Biochemist: The target is a bacterial GxxExxY protein.

Its sequence is MSDILYKGLSYKVQGVLMETRKIYGSGHKESVYSNAIAELLDKNNIKYKKECNIDIISPITGRKIGTYRPDFLIEDKIILEVKAVDVIPKNFIDQIYSYLRVSKYELGIFVNFRSYKLYIKRILYTNDRKNK

The starting minibinder is QSEEDQMLLLMAMNAFSDKYYEKYGDDDAHVKYDDDGTATLETSKGKSVSISAKKLVSMLDDGATMDEIVDALIEILEAQ

The two are predicted to dock like this:
Amino acid sequence: MSDILYKGLSYKVQGVLMETRKIYGSGHKESVYSNAIAELLDKNNIKYKKECNIDIISPITGRKIGTYRPDFLIEDKIILEVKAVDVIPKNFIDQIYSYLRVSKYELGIFVNFRSYKLYIKRILYTNDRKNK
Amino acid sequence: QSEEDQMLLLMAMNAFSDKYYEKYGDDDAHVKYDDDGTATLETSKGKSVSISAKKLVSMLDDGATMDEIVDALIEILEAQ
């Protein structure tokens, strides 16, 4: 069985998502969930950057070729993308894979709060798979 | 459900989804968490398996290991 990257931190983040759902339910705007997550990350002493730019670096030249701005970058390790939509387009997940592929980050978490059950998807692209 | 039971459910579902991905490579599989303490893994082919935190804790208390529980969930999925 493969180990889960950042197992302790990943569980803490998923716990924050579940507590957010418990407090607020399903039916708020995405910004309500994002702000609630930030408050709970603060309460749990988890460092994060909200909507910060991550450089996309060319594997060929080593130069910056673009940027990616996730909803959260948690402890400089986990990318978190937050949605509150009725239907999750497949391209949301594919975009996260694409960003992990071209960055140093190996773990993304996608959460959707609008569905009647809280949707959580972990997305892994380990560094040993990159630049091969 | 207590915070400990929630953590056990997260651990089980993360291990379950990892083992499923390792075996089948299903990039679209995901987990949903119901407000009643039930978690469901849904596959790209429309199959699903659920377990409650209460059932999970009961199995652990009865001496099942987490690996045995995850294997049982895989078997249930495969039987569909």

Structural biologist: All structures and binding outcomes here are predictions, untested by experiment.

Biochemist: The first step gives the binder glutamate in place of Met11 and threonine in place of Asn14. What happens?

Structural biologist: Both original residues, on the first helix, lie against target Tyr11, and Asn14 hydrogen-bonds to target Gln14 and Arg122. Computed binding goes down relative to the starting design, our current reference. Both replacements still reach Tyr11, and threonine touches target Ile4, but those hydrogen bonds vanish, which may explain the loss.

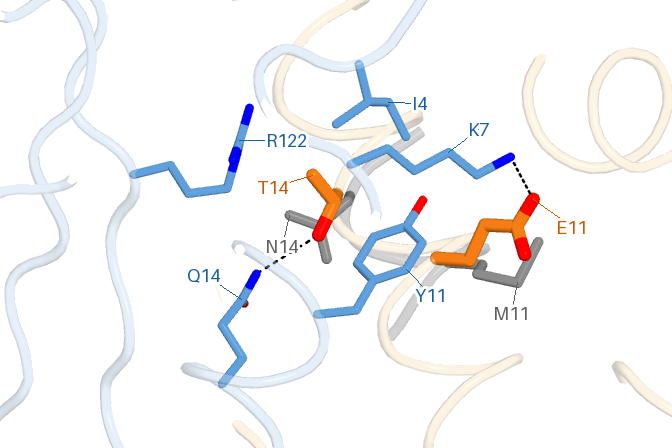
Threonine in place of Asn14 and glutamate in place of Met11 near target Tyr11, Gln14 and Arg122, with old side chains gray, new ones orange and target residues blue. Each close-up shows one of several predicted models, with close polar atoms joined by dashes; the text counts only contacts that most of the models share.

Biochemist: What about tyrosine in place of Asn14 and valine in place of Ala15?

Structural biologist: Binder Asn14 makes those hydrogen bonds, while Ala15 has no lasting target contact. The variant is predicted to bind far worse and cannot be placed reliably on the target. The ring may be too bulky there, though valine could also contribute.

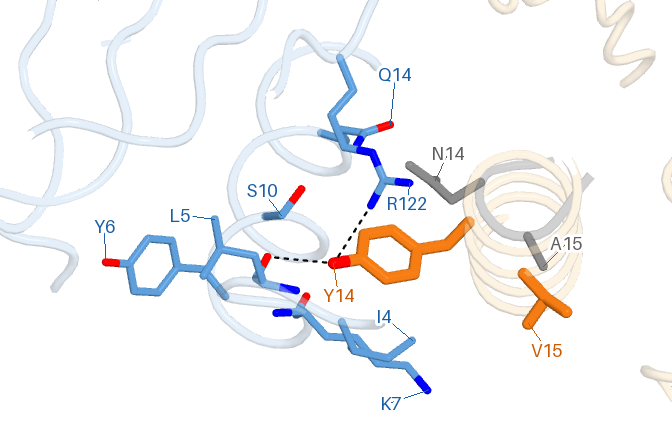
Tyrosine in place of Asn14 and valine in place of Ala15, near target Ile4, Gln14 and Arg122.

Biochemist: And phenylalanine in place of Met7, with tryptophan in place of Asp34?

Structural biologist: Met7 rests on target Tyr11, and Asp34, on the binder's first strand, forms a salt bridge with target Lys117. Computed binding goes down sharply, leaving no trustworthy arrangement to inspect. Added bulk or the missing charge pair could be responsible.

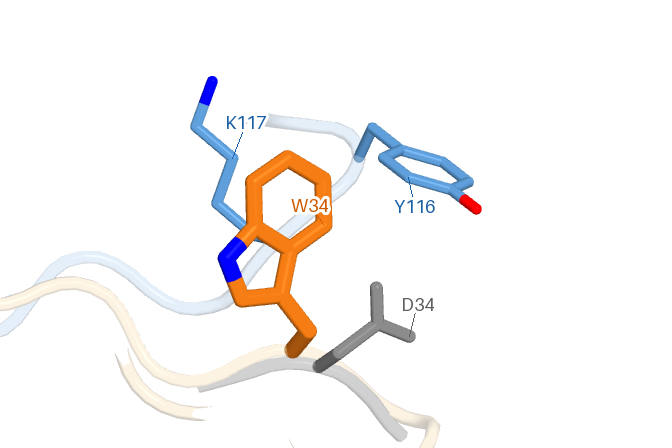
Tryptophan in place of Asp34, near target Tyr116 and Lys117.

Biochemist: Next is threonine in place of Gln6 and isoleucine in place of Asp18.

Structural biologist: From the binder's first helix, Gln6 touches target Met18 and Asp18 pairs with target Arg122. The step is computed to be unfavorable. Threonine keeps the Met18 contact and isoleucine meets target Leu5, but the salt bridge is gone and binder Asn14 loses contacts too. Arg122 probably prefers an aspartate partner.

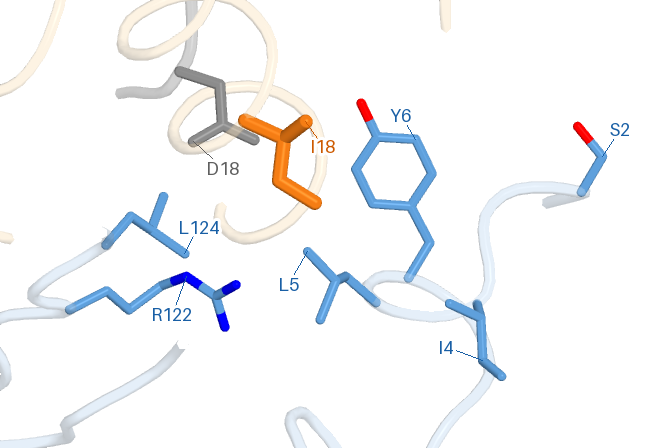
Isoleucine in place of Asp18, near target Leu5 and Arg122.

Biochemist: How does the binder fare with leucine in place of Asn14 and tryptophan in place of Lys32?

Structural biologist: Asn14 bonds to target Gln14 and Arg122, while Lys32 extends from the strand over target Lys117 and Tyr119. The variant is predicted to bind much worse, with no dependable bound structure. Leucine is close to asparagine in size, but its side chain cannot hydrogen-bond. That may matter, as may the tryptophan.

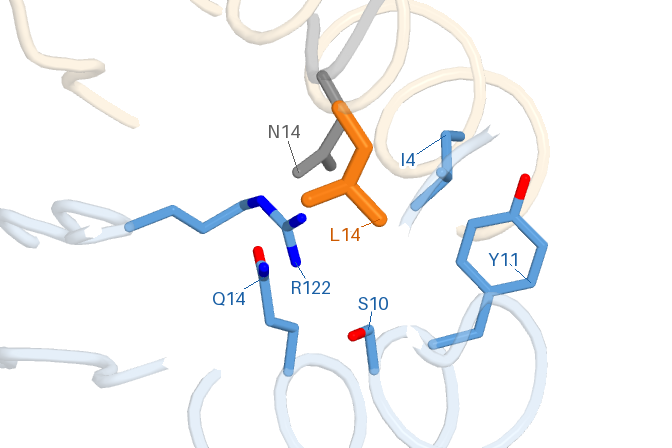
Leucine in place of Asn14, near target Tyr11, Gln14 and Arg122.

Biochemist: What of glutamine in place of Met11 and glutamate in place of Asp18?

Structural biologist: The originals contact target Tyr11 and Arg122, respectively. Computed binding goes down. Both contacts survive, including the salt bridge, although binder Ser17 loses its hydrogen bond to Arg122. Perhaps the longer acid shifts the arginine, or a polar side chain covers the tyrosine ring less well than methionine.

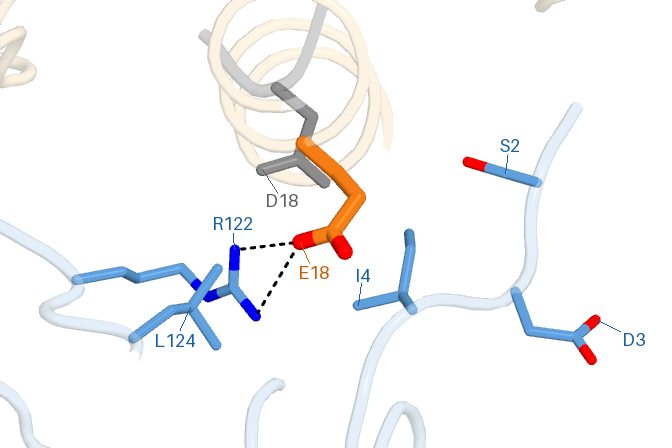
Glutamate in place of Asp18, near target Arg122 and Leu124.

Biochemist: Suppose the binder has leucine in place of Tyr33 and glutamate in place of Asp67.

Structural biologist: Tyr33 covers target Met18 and Ile120, and its backbone pairs with target Leu118. Asp67, on the third helix, has no regular target partner. This is computed to be highly unfavorable, and the binder's placement becomes uncertain. Losing the ring over that hydrophobic patch seems the likelier cause, though it is not isolated.

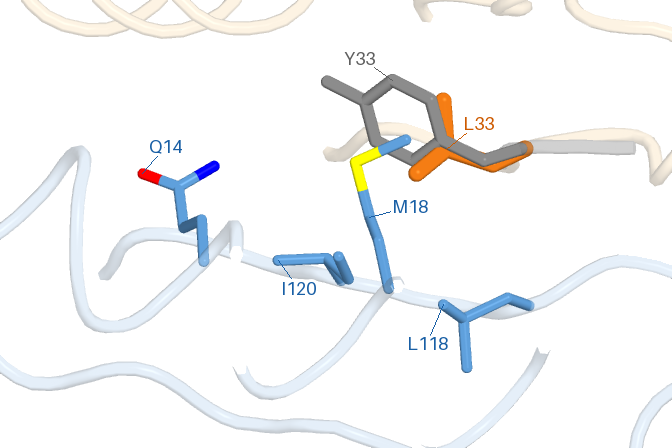
Leucine in place of Tyr33, near target Met18, Leu118 and Ile120.

Biochemist: What comes of methionine in place of Gln6 and leucine in place of Asp18?

Structural biologist: Gln6 lies against target Met18, and Asp18 balances the charge of target Arg122. Computed binding goes down steeply. The new methionine stays on Met18, while leucine touches target Met1. As with isoleucine, a hydrophobic contact apparently fails to replace the salt bridge.

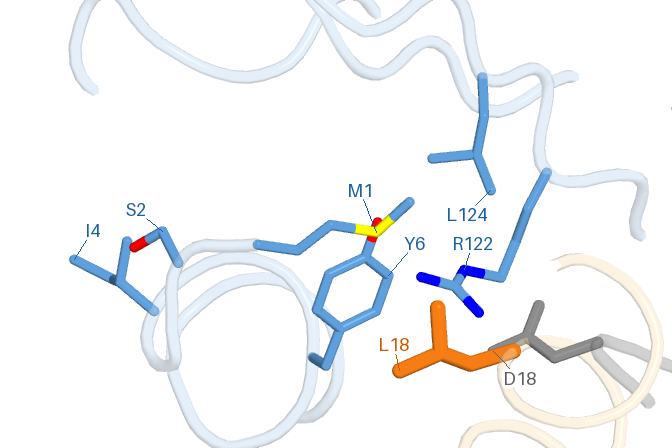
Leucine in place of Asp18, near target Met1 and Arg122.

Biochemist: Then tyrosine in place of Asp28 and methionine in place of Val31?

Structural biologist: Asp28, in a binder loop, forms a salt bridge with target Lys90, and Val31 pairs backbone to backbone with target Ile120. The design is predicted to bind far worse, and no convincing complex emerges. Branched valine suits strands, so methionine might disturb the pairing, but the two effects are entangled.

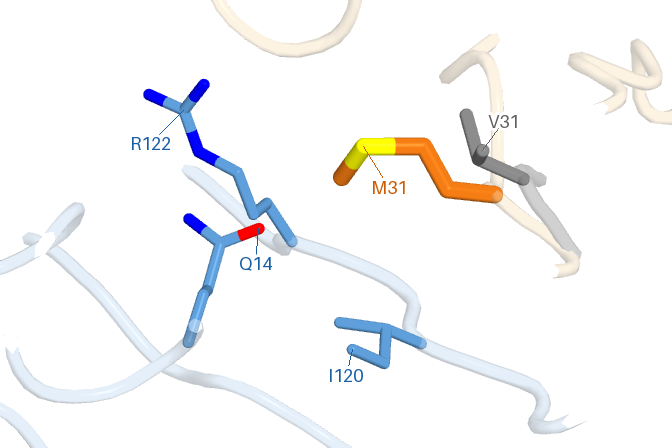
Methionine in place of Val31, near target Gln14, Ile120 and Arg122.

Biochemist: How about methionine in place of Asp18 and asparagine in place of Asp35?

Structural biologist: These binder aspartates pair with target Arg122 and Arg21, respectively. The combination is computed to be strongly unfavorable. Its bound geometry is too uncertain to read, but removing two charge pairs at once is a plausible reason.

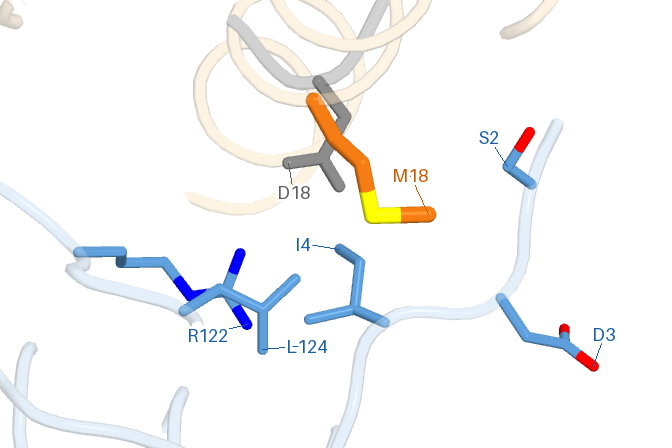
Methionine in place of Asp18, near target Arg122 and Leu124.

Biochemist: What happens with lysine in place of Asp27 and serine in place of Ala29?

Structural biologist: Both loop residues make backbone hydrogen bonds with target Lys121, and Asp27 also touches and hydrogen-bonds to target Tyr97. Computed binding goes up, making this the reference. The backbone bonds persist and lysine lies against Tyr97, yet binder Asn14 and Ser17 lose their hydrogen bonds to target Arg122. The contacts do not readily explain the gain.

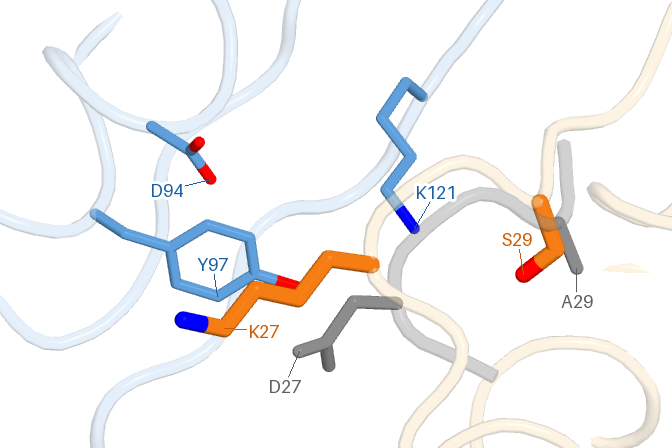
Lysine in place of Asp27 and serine in place of Ala29, near target Asp94, Tyr97 and Lys121.

Biochemist: From there, what about lysine in place of Gln6 and isoleucine in place of Tyr21?

Structural biologist: Gln6 meets target Met18, while Tyr21, further along the binder helix, leans on target Tyr97. This variant is predicted to bind worse. Lysine retains the Met18 contact but approaches target Lys22, and isoleucine only grazes target Lys121 and Arg122. Charge repulsion and lost packing with nothing to replace it could each contribute.

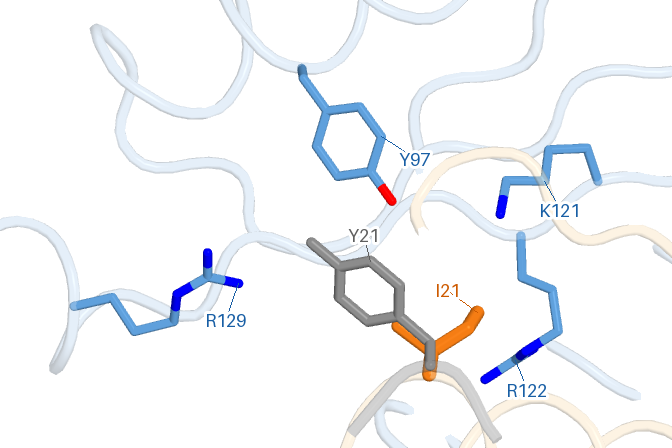
Isoleucine in place of Tyr21, near target Tyr97, Lys121 and Arg122.

Biochemist: And phenylalanine in place of Gln6, with valine in place of Lys27?

Structural biologist: In the reference, these side chains touch target Met18 and Tyr97, respectively. Computed binding goes down. Phenylalanine still meets Met18, and valine keeps the backbone bond to target Lys121 but loses Tyr97. It may be too branched to lie along that ring.

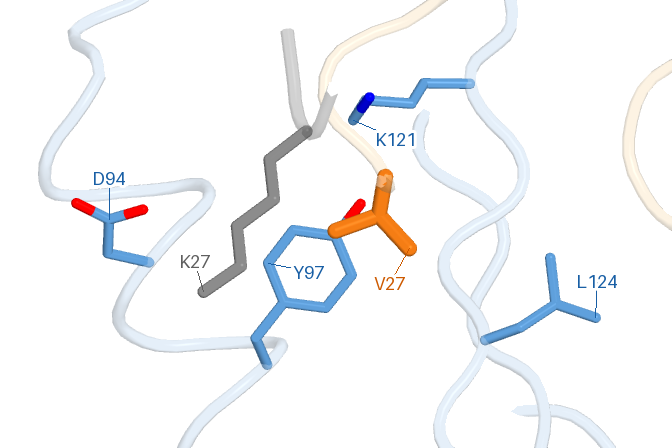
Valine in place of Lys27, near target Tyr97 and Lys121.

Biochemist: The next step puts glutamate in place of Tyr21 and tyrosine in place of Asp28.

Structural biologist: Tyr21 rests on target Tyr97, while Asp28 now only brushes target Lys121. Computed binding goes up greatly, and both substitutions join the reference. Glutamate forms a salt bridge with Lys121. The new tyrosine lies across Lys90, Ile93 and Asp94 on a target helix and hydrogen-bonds to Asp94. Either could drive the gain, which also casts suspicion on the methionine paired with this tyrosine earlier, albeit in a different background.

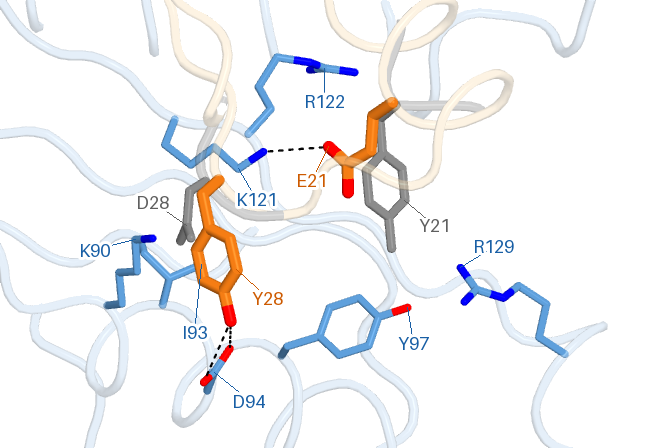
Tyrosine in place of Asp28 and glutamate in place of Tyr21, near target Lys90, Ile93, Asp94 and Lys121.

Biochemist: What about lysine in place of Glu3 and leucine in place of Lys32?

Structural biologist: Binder Glu3 makes no persistent target contact, and Lys32 lies over target Lys117 and Tyr119. The pair is computed to be favorable and is carried forward. Lys3 likewise finds no partner, leucine keeps both contacts, and binder Asp35 regains its salt bridge to target Arg21. Removing a positive charge beside Lys117 might help, but the contacts do not establish that.

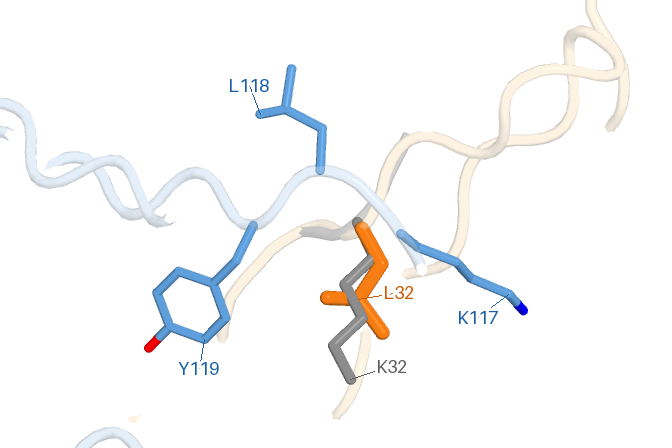
Leucine in place of Lys32, near target Lys117 and Tyr119.

Biochemist: What follows from leucine in place of Asp26 and tryptophan in place of Asp34?

Structural biologist: Asp26, in the binder loop, just skims target Lys121, while Asp34 pairs with target Lys117. This design is predicted to bind far worse. Leucine finds no steady partner, tryptophan touches Lys117 without the salt bridge, and binder Tyr28 loses contact with target Lys90. Both variants carrying this tryptophan fare badly, suggesting that the acid matters.

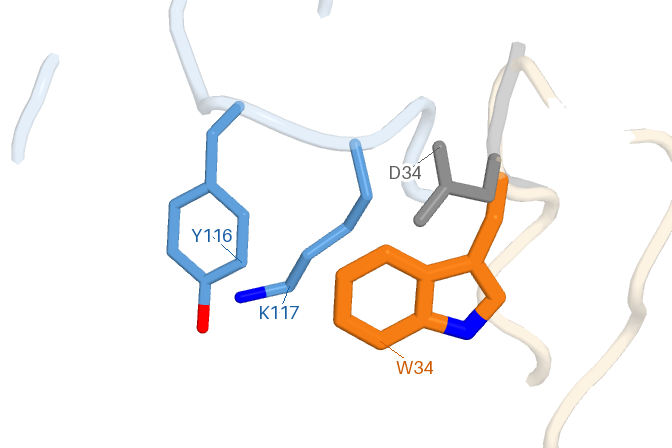
Tryptophan in place of Asp34, beside target Tyr116 and Lys117.

Biochemist: And isoleucine in place of Leu10, with lysine back in place of Leu32?

Structural biologist: Leu10 sits against target Tyr11, Gln14 and Met18, and Leu32 against target Lys117 and Tyr119. Computed binding is essentially unchanged, so the reference stays. Both replacements keep those partners, though binder Asp35 loses its salt bridge. This cautions against crediting Leu32 alone for the earlier gain.

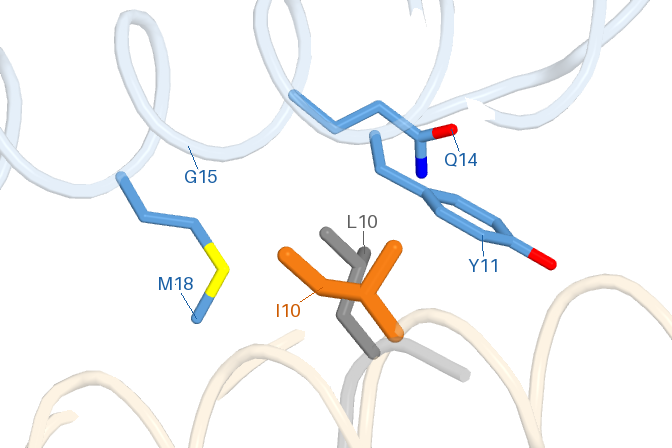
Isoleucine in place of Leu10, near target Tyr11, Gln14 and Met18.

Biochemist: How about histidine in place of Gln6 and valine in place of His30?

Structural biologist: Gln6 touches target Met18, and His30, on the binder strand, spans target Tyr119 and Lys121. The step is computed to be unfavorable. The new histidine keeps Met18, and binder Asn14 and Ser17 recover hydrogen bonds to target Arg122, but valine reaches only Tyr119. Its smaller side chain may cover too little of the target strand.

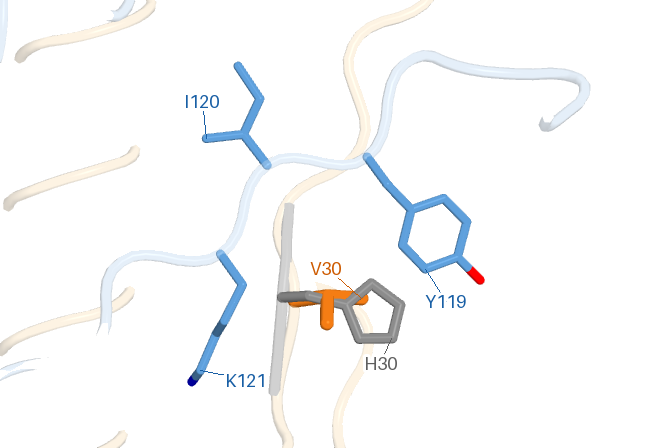
Valine in place of His30, near target Tyr119 and Lys121.

Biochemist: What happens with arginine in place of Lys27 and valine in place of Leu56?

Structural biologist: Lys27 lies along target Tyr97 and makes a backbone hydrogen bond with target Lys121. Leu56, on the binder's second helix, has no consistent target contact. Computed binding holds about level, and neither substitution is kept. Arginine preserves both interactions, although binder Asp35 loses its salt bridge. Either long basic side chain seems to fit.

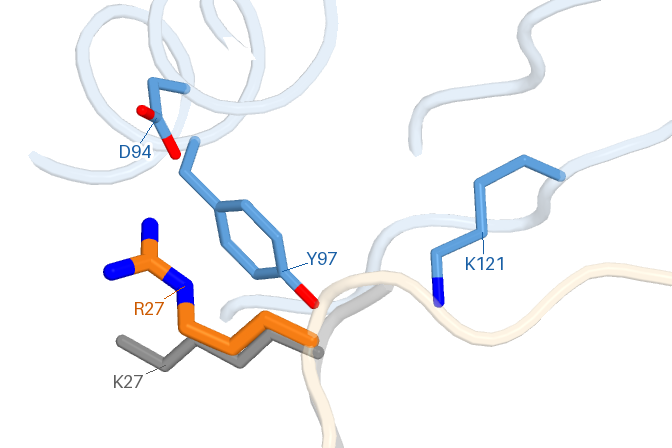
Arginine in place of Lys27, near target Asp94, Tyr97 and Lys121.

Biochemist: Which design comes out best overall?

Structural biologist: The reference carrying Lys3, Glu21, Lys27, Tyr28, Ser29 and Leu32. It is predicted to bind far better than the start, with a confidently modelled interface.

Its sequence is QSKEDQMLLLMAMNAFSDKYEEKYGDKYSHVLYDDDGTATLETSKGKSVSISAKKLVSMLDDGATMDEIVDALIEILEAQ

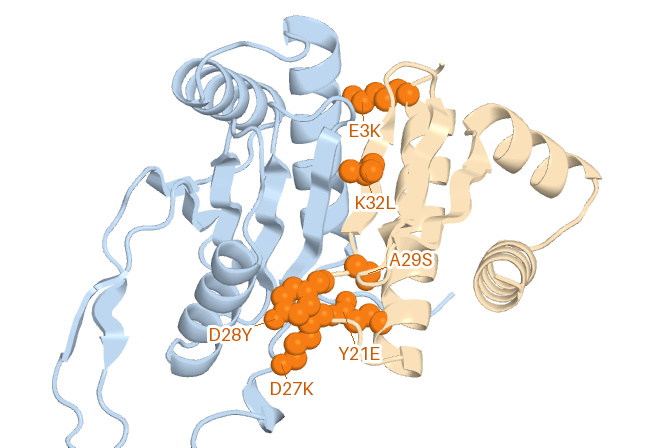
The whole final complex, with the target pale blue, the binder pale orange and side chains that differ from the start as orange spheres.

Biochemist: So what does this target want from a binder?

Structural biologist: The predictions favor a binder strand that pairs with target Ile120 and Leu118 through Val31 and Tyr33, with the tyrosine ring covering target Met18 and with His30 spanning target Tyr119 and Lys121. Beside it, hydrophobic side chains at binder positions 7, 10 and 11 surround target Tyr11, and Asn14 hydrogen-bonds to target Gln14. Acids at binder positions 18, 21, 34 and 35 meet target Arg122, Lys121, Lys117 and Arg21, respectively. In the binder loop, the predictions favor lysine or arginine at 27 against target Tyr97, and tyrosine at 28 across target Lys90, Ile93 and Asp94.

They disfavor hydrophobic replacements for binder Asp18 or Asp34, polar ones for Met11, methionine at 31, leucine at 33 and every replacement tried for Gln6 or Asn14. Because the substitutions all come in pairs, each single-position preference remains an inference.